User: What is the target, and which part of it does the binder cover?

Reply: It is a peptidyl-prolyl cis-trans isomerase from a flowering plant. The site spans strand residues I91, Y94 and M95, a helical stretch carrying W156, R159 and C160, and loops that include N137 to P140, K152, R153, H161 and S182 to S184. All structures and binding effects here are inferred by computation, not observed.

User: The target sequence is: MQQHIASSPLQPRSEMHPKMGSGVTRLPKINPRVFFDMTVAGKPVGRIEMELYAPDAPAAVENFVDLCNGGCVGDSGNKLHYKGSVFHSVIPGYMCQGGDITHGNGTGGETVFKKPFRDEINRELQRVGRGVLYMCNGGPDSNTSQFIISLKRTPWLNRCHTVFGRVVKGLDVLKAIEEVGSRSGTTTAEVKIADCGEL

The starting design, an 84-residue minibinder, is: MSELEKLAKKARKKAIEIIKKYGLDKEPNAKNLPDDFEIEIDPEENTVFVYLPPLRVYITAFINEKGEIWQHFYYKGKLIEVIR

In silico complex, binder last:
Amino acid sequence: MQQHIASSPLQPRSEMHPKMGSGVTRLPKINPRVFFDMTVAGKPVGRIEMELYAPDAPAAVENFVDLCNGGCVGDSGNKLHYKGSVFHSVIPGYMCQGGDITHGNGTGGETVFKKPFRDEINRELQRVGRGVLYMCNGGPDSNTSQFIISLKRTPWLNRCHTVFGRVVKGLDVLKAIEEVGSRSGTTTAEVKIADCGEL
Amino acid sequence: MSELEKLAKKARKKAIEIIKKYGLDKEPNAKNLPDDFEIEIDPEENTVFVYLPPLRVYITAFINEKGEIWQHFYYKGKLIEVIR
């Protein structure tokens, strides 16, 4: 476990909760970069690198970065980490879904905030295309850890899902993942995040 | 009527059938069916999006590169039926 804590012992980030409101600094924020090292059927297929839109979706980005880095622990003592989790649904030519860190099947998920967090939807978004990152949710303000990576332009998702990033490298890795998908989303081989972290 | 407009009408009808199949029409939010459906057609992606906000139900129906129609029914963000 390692965080951006200066030379002192590590401080858990699980107690960090971004506040939205007036008085927030107006200086441009650097978009974090994160990676997934992917395996398909246990074989490495490469790295996906993602740029995360911190100014647009600060809560989603903070949660995603922390889940990429690991080191947080959930209320039940479970590790909050994308490493070792799977893409449980891959629909060729449409989208894939992963990030169910509790159940691995689309029924679970947990946040570093100890509760689901609010939507950060911008209705004037122009962020569409292959490789866009969306939060999965079960309704308003129910974001946890599951995410979507689009495999085509999907502007209809932007109306009800937080857009928080995009794939900047590794579109060929997305193609390899897509090849083991199906019409139902069931994968014909395991698609796993073998390693992940902040770049 | 375009092919995608025909697909949208079929997808809306199918959405009503699936809502009844899973008993979702018995939820408190179901009282204004079918008047609450929103339909988007994206010709660039050969895709129809039929959305029912009160139940958080949507169907995405698209024509893939092989000319096949793939339809996916989502309820509260979860895929619950693949329409063959």

So positions up to 84 will mean the binder, and higher numbers the target. What does E to A at position 40 do?

Reply: E40, on the binder's first strand, forms a salt bridge with R159. The mutation is expected to reduce affinity. Alanine makes no lasting target contact, and the lost charge pairing is the likely cost. The starting sequence remains the working design.

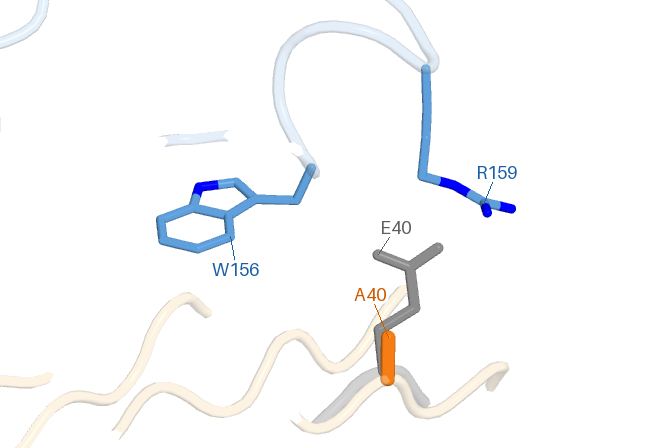
E to A at position 40 beside target W156 and R159, with the old side chain gray, the new one orange and target residues blue. In every panel, a dashed line is a polar contact in that particular model; the text follows the consensus of the predictions, so the two can differ.

User: What about W to Q at position 70?

Reply: W70, on the fourth strand, rests against I91, P92 and R183. This variant is predicted to impair binding severely. Glutamine touches and hydrogen-bonds to R183, and E68 gains a salt bridge there, but position 70 leaves I91 and P92, while V82 and I83 lose their hold on R183. Polar contacts apparently cannot replace the broad ring, so tryptophan stays.

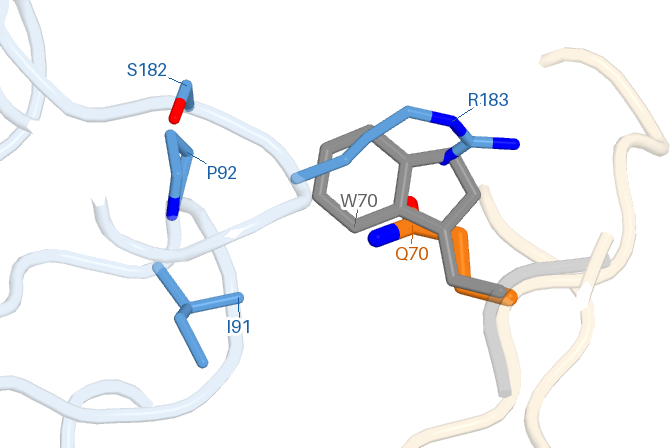
W to Q at position 70, with target I91, P92, S182 and R183.

User: And E to Y at position 45?

Reply: E45 sits in a loop, lying against K152, R153 and W156. It forms salt bridges with the two basic residues and a backbone hydrogen bond to K152. The change is computed to be strongly unfavorable and is not kept. No reliable pose emerges, so tyrosine's contacts are unknown, though removing an acid from this positive patch is a plausible cause.

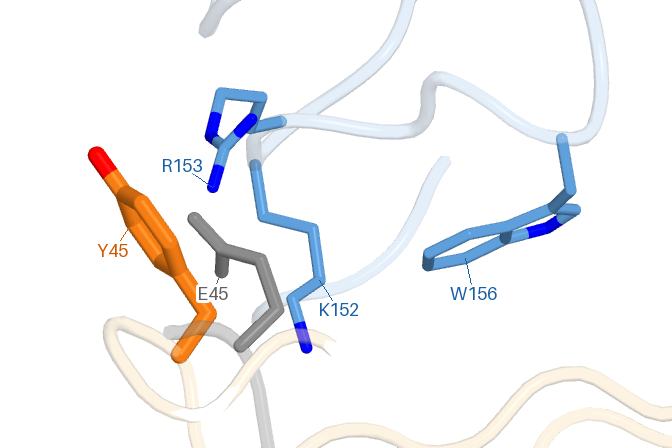
E to Y at position 45, with target K152, R153 and W156.

User: How does I to Q at position 69 fare?

Reply: I69, on the fourth strand, hydrogen-bonds to R183 through its backbone. Glutamine is expected to reduce affinity, so isoleucine stays. Q69 only grazes R183, and the backbone bond from I83 to R183 also disappears. The isoleucine side chain may help hold these strands in position.

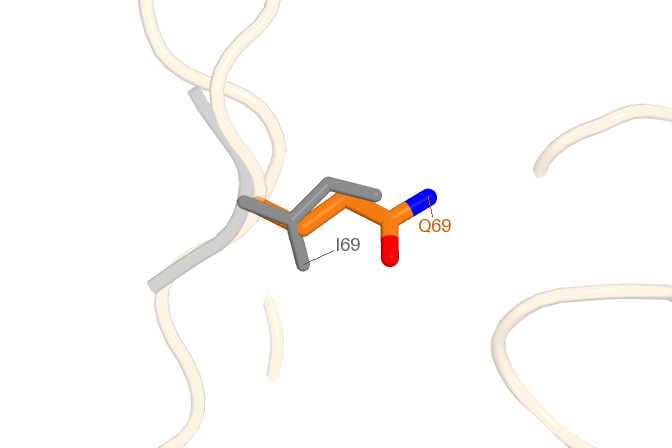
I to Q at position 69, with no target residue near enough to draw.

User: What happens with Y to E at position 58?

Reply: Y58, on the third strand, only brushes Y94, L157 and H161. The mutation is predicted to improve binding, and this variant becomes the working design. E58 makes just a glancing contact with H161, and R56 loses its contact with P140, so the contacts do not explain the gain. An acid may simply suit this arginine- and lysine-rich site better than a little-used ring.

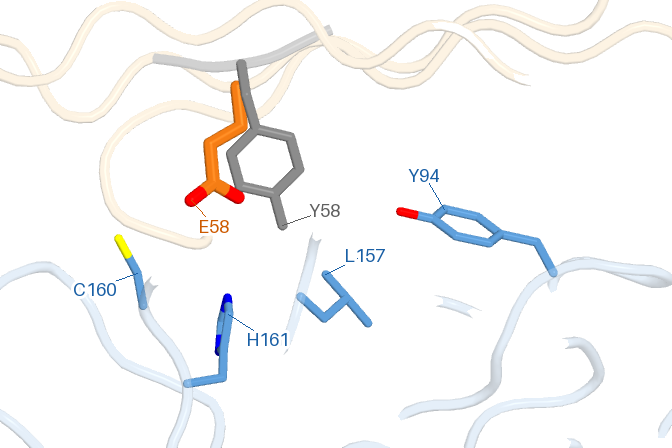
Y to E at position 58, with target Y94, L157, C160 and H161.

User: From there, what does Y to W at position 51 do?

Reply: Y51, on the second strand, lies against R159 and C160. Predicted binding is essentially unchanged, and tyrosine is retained. Tryptophan covers the same residues, which suggests either ring serves. Elsewhere, E58 gains a hydrogen bond to H161 and G77 a backbone one to N137, while R84 slips off R183.

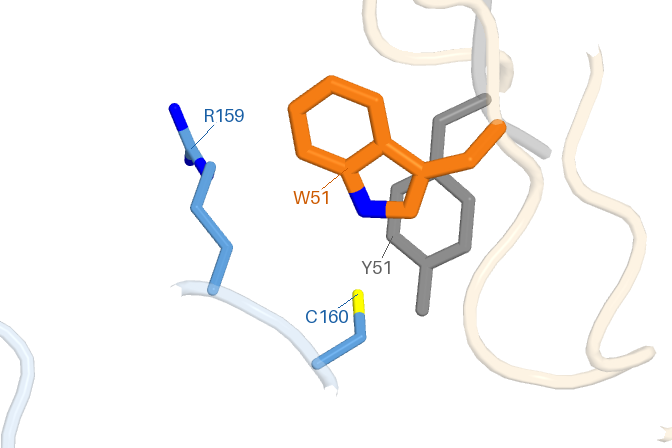
Y to W at position 51, with target R159 and C160.

User: And Y to F at position 74?

Reply: Y74, on the fourth strand, sits against M95. The swap is computed to be neutral and is not adopted. Phenylalanine keeps that contact, and E58 picks up a hydrogen bond to H161. Against methionine's nonpolar side chain, the hydroxyl seems dispensable.

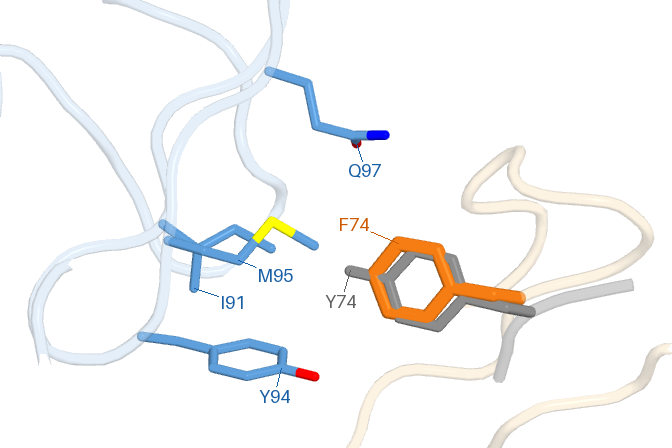
Y to F at position 74, with target I91, Y94, M95 and Q97.

User: What about R to Y at position 56?

Reply: In the working design, R56 on the third strand hydrogen-bonds to N137 and touches G139. Tyrosine is expected to enhance affinity, and it joins E58 in the working design. It keeps a hydrogen bond to N137 while spreading over G138, G139 and P140, and E58 gains a hydrogen bond to H161. Glycines leave the backbone exposed, which probably suits a flat ring. Shedding a positive charge may also help.

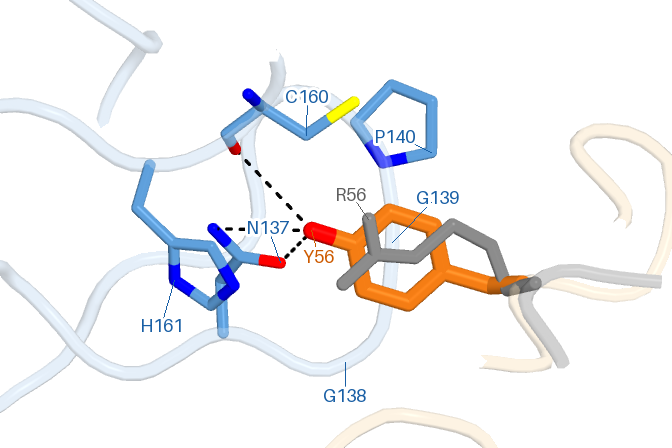
R to Y at position 56, with target N137, G138, G139, P140, C160 and H161.

User: How does E to Y at position 45 behave in this background?

Reply: Here E45 has a salt bridge with R153, a backbone hydrogen bond to K152, and contact with both and with W156. The mutation is predicted to impair binding sharply, so glutamate stays. Tyrosine keeps the backbone bond and touches K152 and R153, but loses the salt bridge and W156. Nearby, D42 comes away from W156 and E44 packs less closely with R153. Glutamate's charge and fit appear to anchor the whole loop.

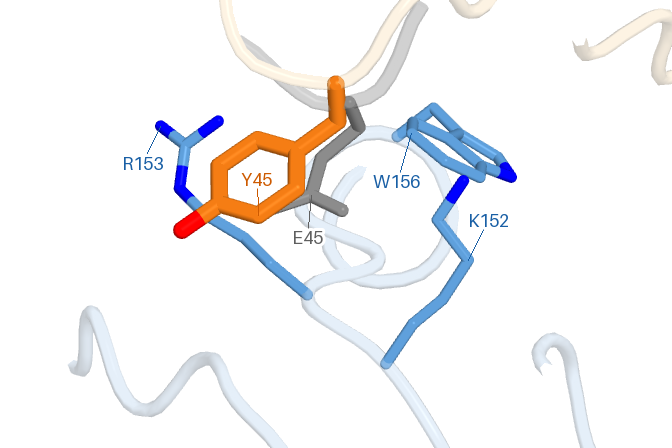
E to Y at position 45, with target K152, R153 and W156.

User: What does F to E at position 62 do?

Reply: F62, on the third strand, leans on Y94. This change is computed to be unfavorable and is not carried forward. Glutamate trades that contact for a salt bridge with K152. Although E58 settles against H161 and G77 bonds to N137, E45 and T47 lose hydrogen bonds to K152, and I69 loses its bond to R183. The new acid may draw K152 from its partners while leaving Y94 less covered.

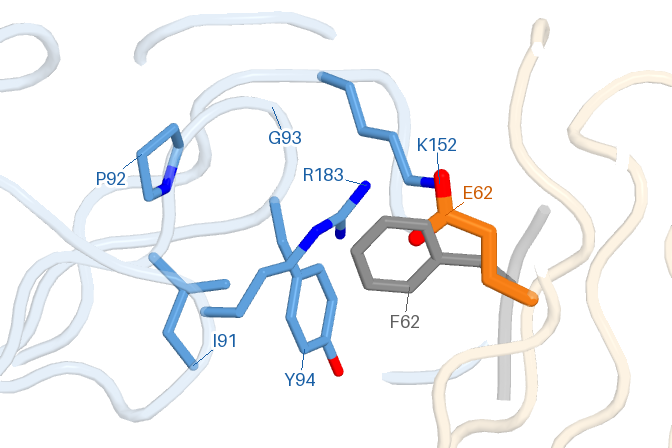
F to E at position 62, with target I91, P92, G93, Y94, K152 and R183.

User: And Q to R at position 71?

Reply: Q71, on the fourth strand, has no persistent target contact. Affinity is expected to stay about the same, and glutamine remains. Arginine finds no partner either, probably because this position points away from the target.

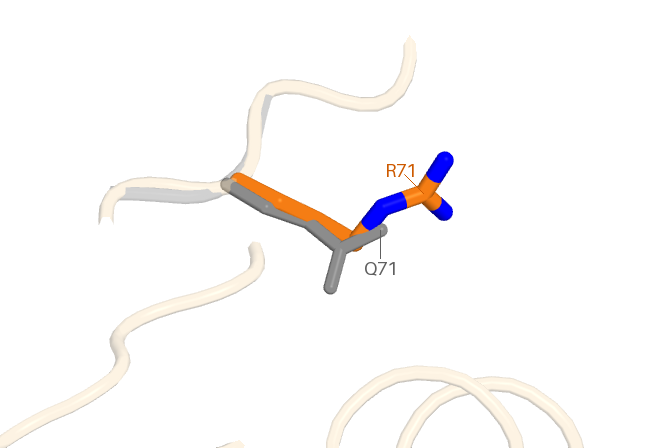
Q to R at position 71, with no target residue near enough to draw.

User: What about Y to F at position 74 with Y56 in place?

Reply: Y74 still rests on M95. Again the predicted effect is negligible, and the working design stands. Phenylalanine preserves the contact, while W70 loses touch with S182. Both backgrounds suggest the hydroxyl adds little.

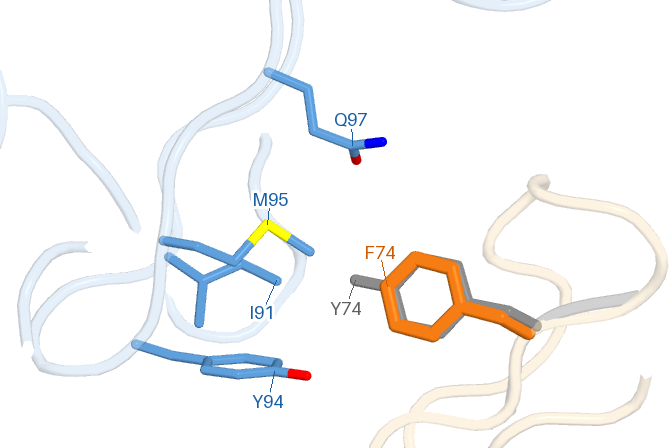
Y to F at position 74, with target I91, Y94, M95 and Q97.

User: How does T to V at position 60 fare?

Reply: T60, on the third strand, contacts Y94 and W156 and hydrogen-bonds to Y94. Valine is computed to make little difference, so threonine is kept. The hydrogen bond goes, both ring contacts remain, and Y51 gains contact with R159. As the two side chains are similarly shaped, fit probably matters more than the hydroxyl.

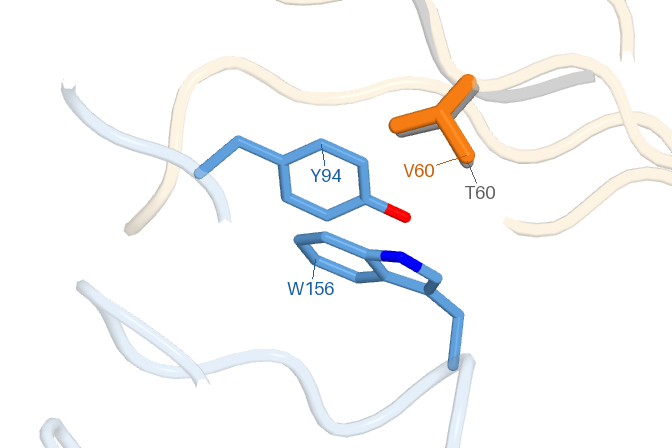
T to V at position 60, with target Y94 and W156.

User: And K to R at position 76?

Reply: K76, in a loop, touches G138. Binding is predicted to hold steady, and lysine stays. Arginine makes the same contact, with Y51 again reaching R159. Either long, basic side chain seems able to lie along this glycine.

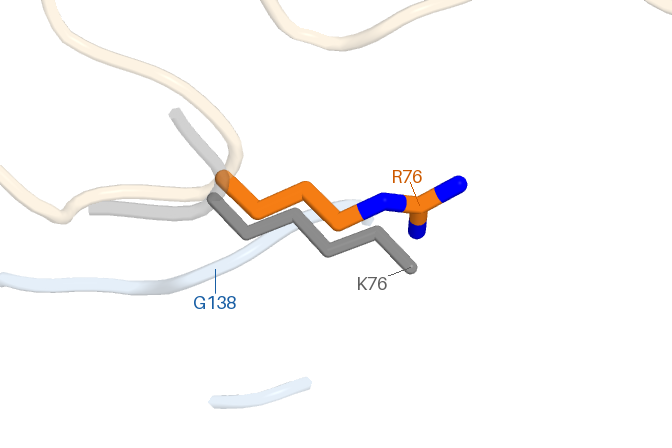
K to R at position 76, with target G138.

User: What happens with R to H at position 84?

Reply: R84, the binder's C-terminal residue, lies against R183 despite their like charges. Histidine is expected to reduce affinity and is not adopted. It makes no stable target contact. T47 loses its hydrogen bond to K152, I69 its bond to R183, and W70 its contact with I91. New contacts from E45 to K152, E58 to H161 and G77 to N137 evidently do not compensate. Arginines can stack, and that packing may outweigh the repulsion.

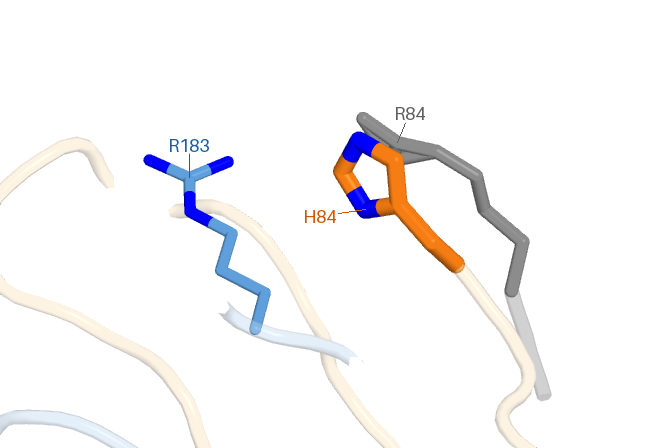
R to H at position 84, with target R183.

User: Which design comes out best overall?

Reply: The one combining Y to E at position 58 with R to Y at position 56. It is predicted to bind far better than the start, and its interface is modelled with confidence.

Its sequence is: MSELEKLAKKARKKAIEIIKKYGLDKEPNAKNLPDDFEIEIDPEENTVFVYLPPLYVEITAFINEKGEIWQHFYYKGKLIEVIR

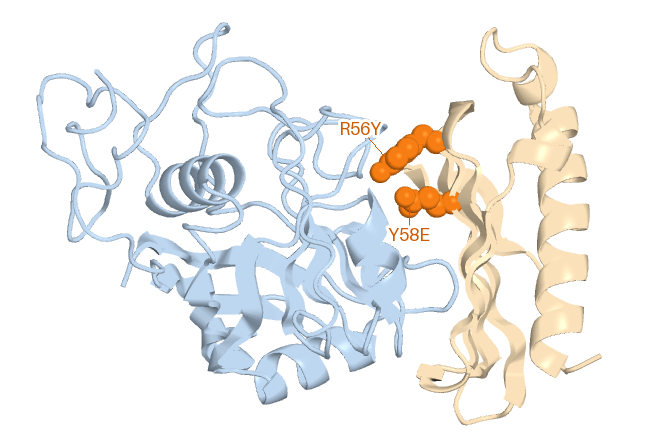
The final complex, with the target pale blue, the binder pale orange and the side chains that differ from the start as orange spheres.

User: What does this target want from a binder?

Reply: The predictions favor acids facing its basic residues, especially E45 by K152 and R153, and E40 by R159. E38, D42 and E44 form similar pairs but are untested. They also favor aromatic cover, with W70 over I91 and P92, F62 on Y94, and Y56 across the loop from N137 to P140. Near H161, glutamate at 58 is preferred to tyrosine, and I69 and R84 appear to support the contacts around R183.

There is latitude for tyrosine or tryptophan at 51, threonine or valine at 60, glutamine or arginine at 71, tyrosine or phenylalanine at 74, and lysine or arginine at 76. The predictions argue against removing the acids at 40 and 45, trading the rings at 62 and 70 for polar side chains, or replacing R84 merely because it faces another arginine.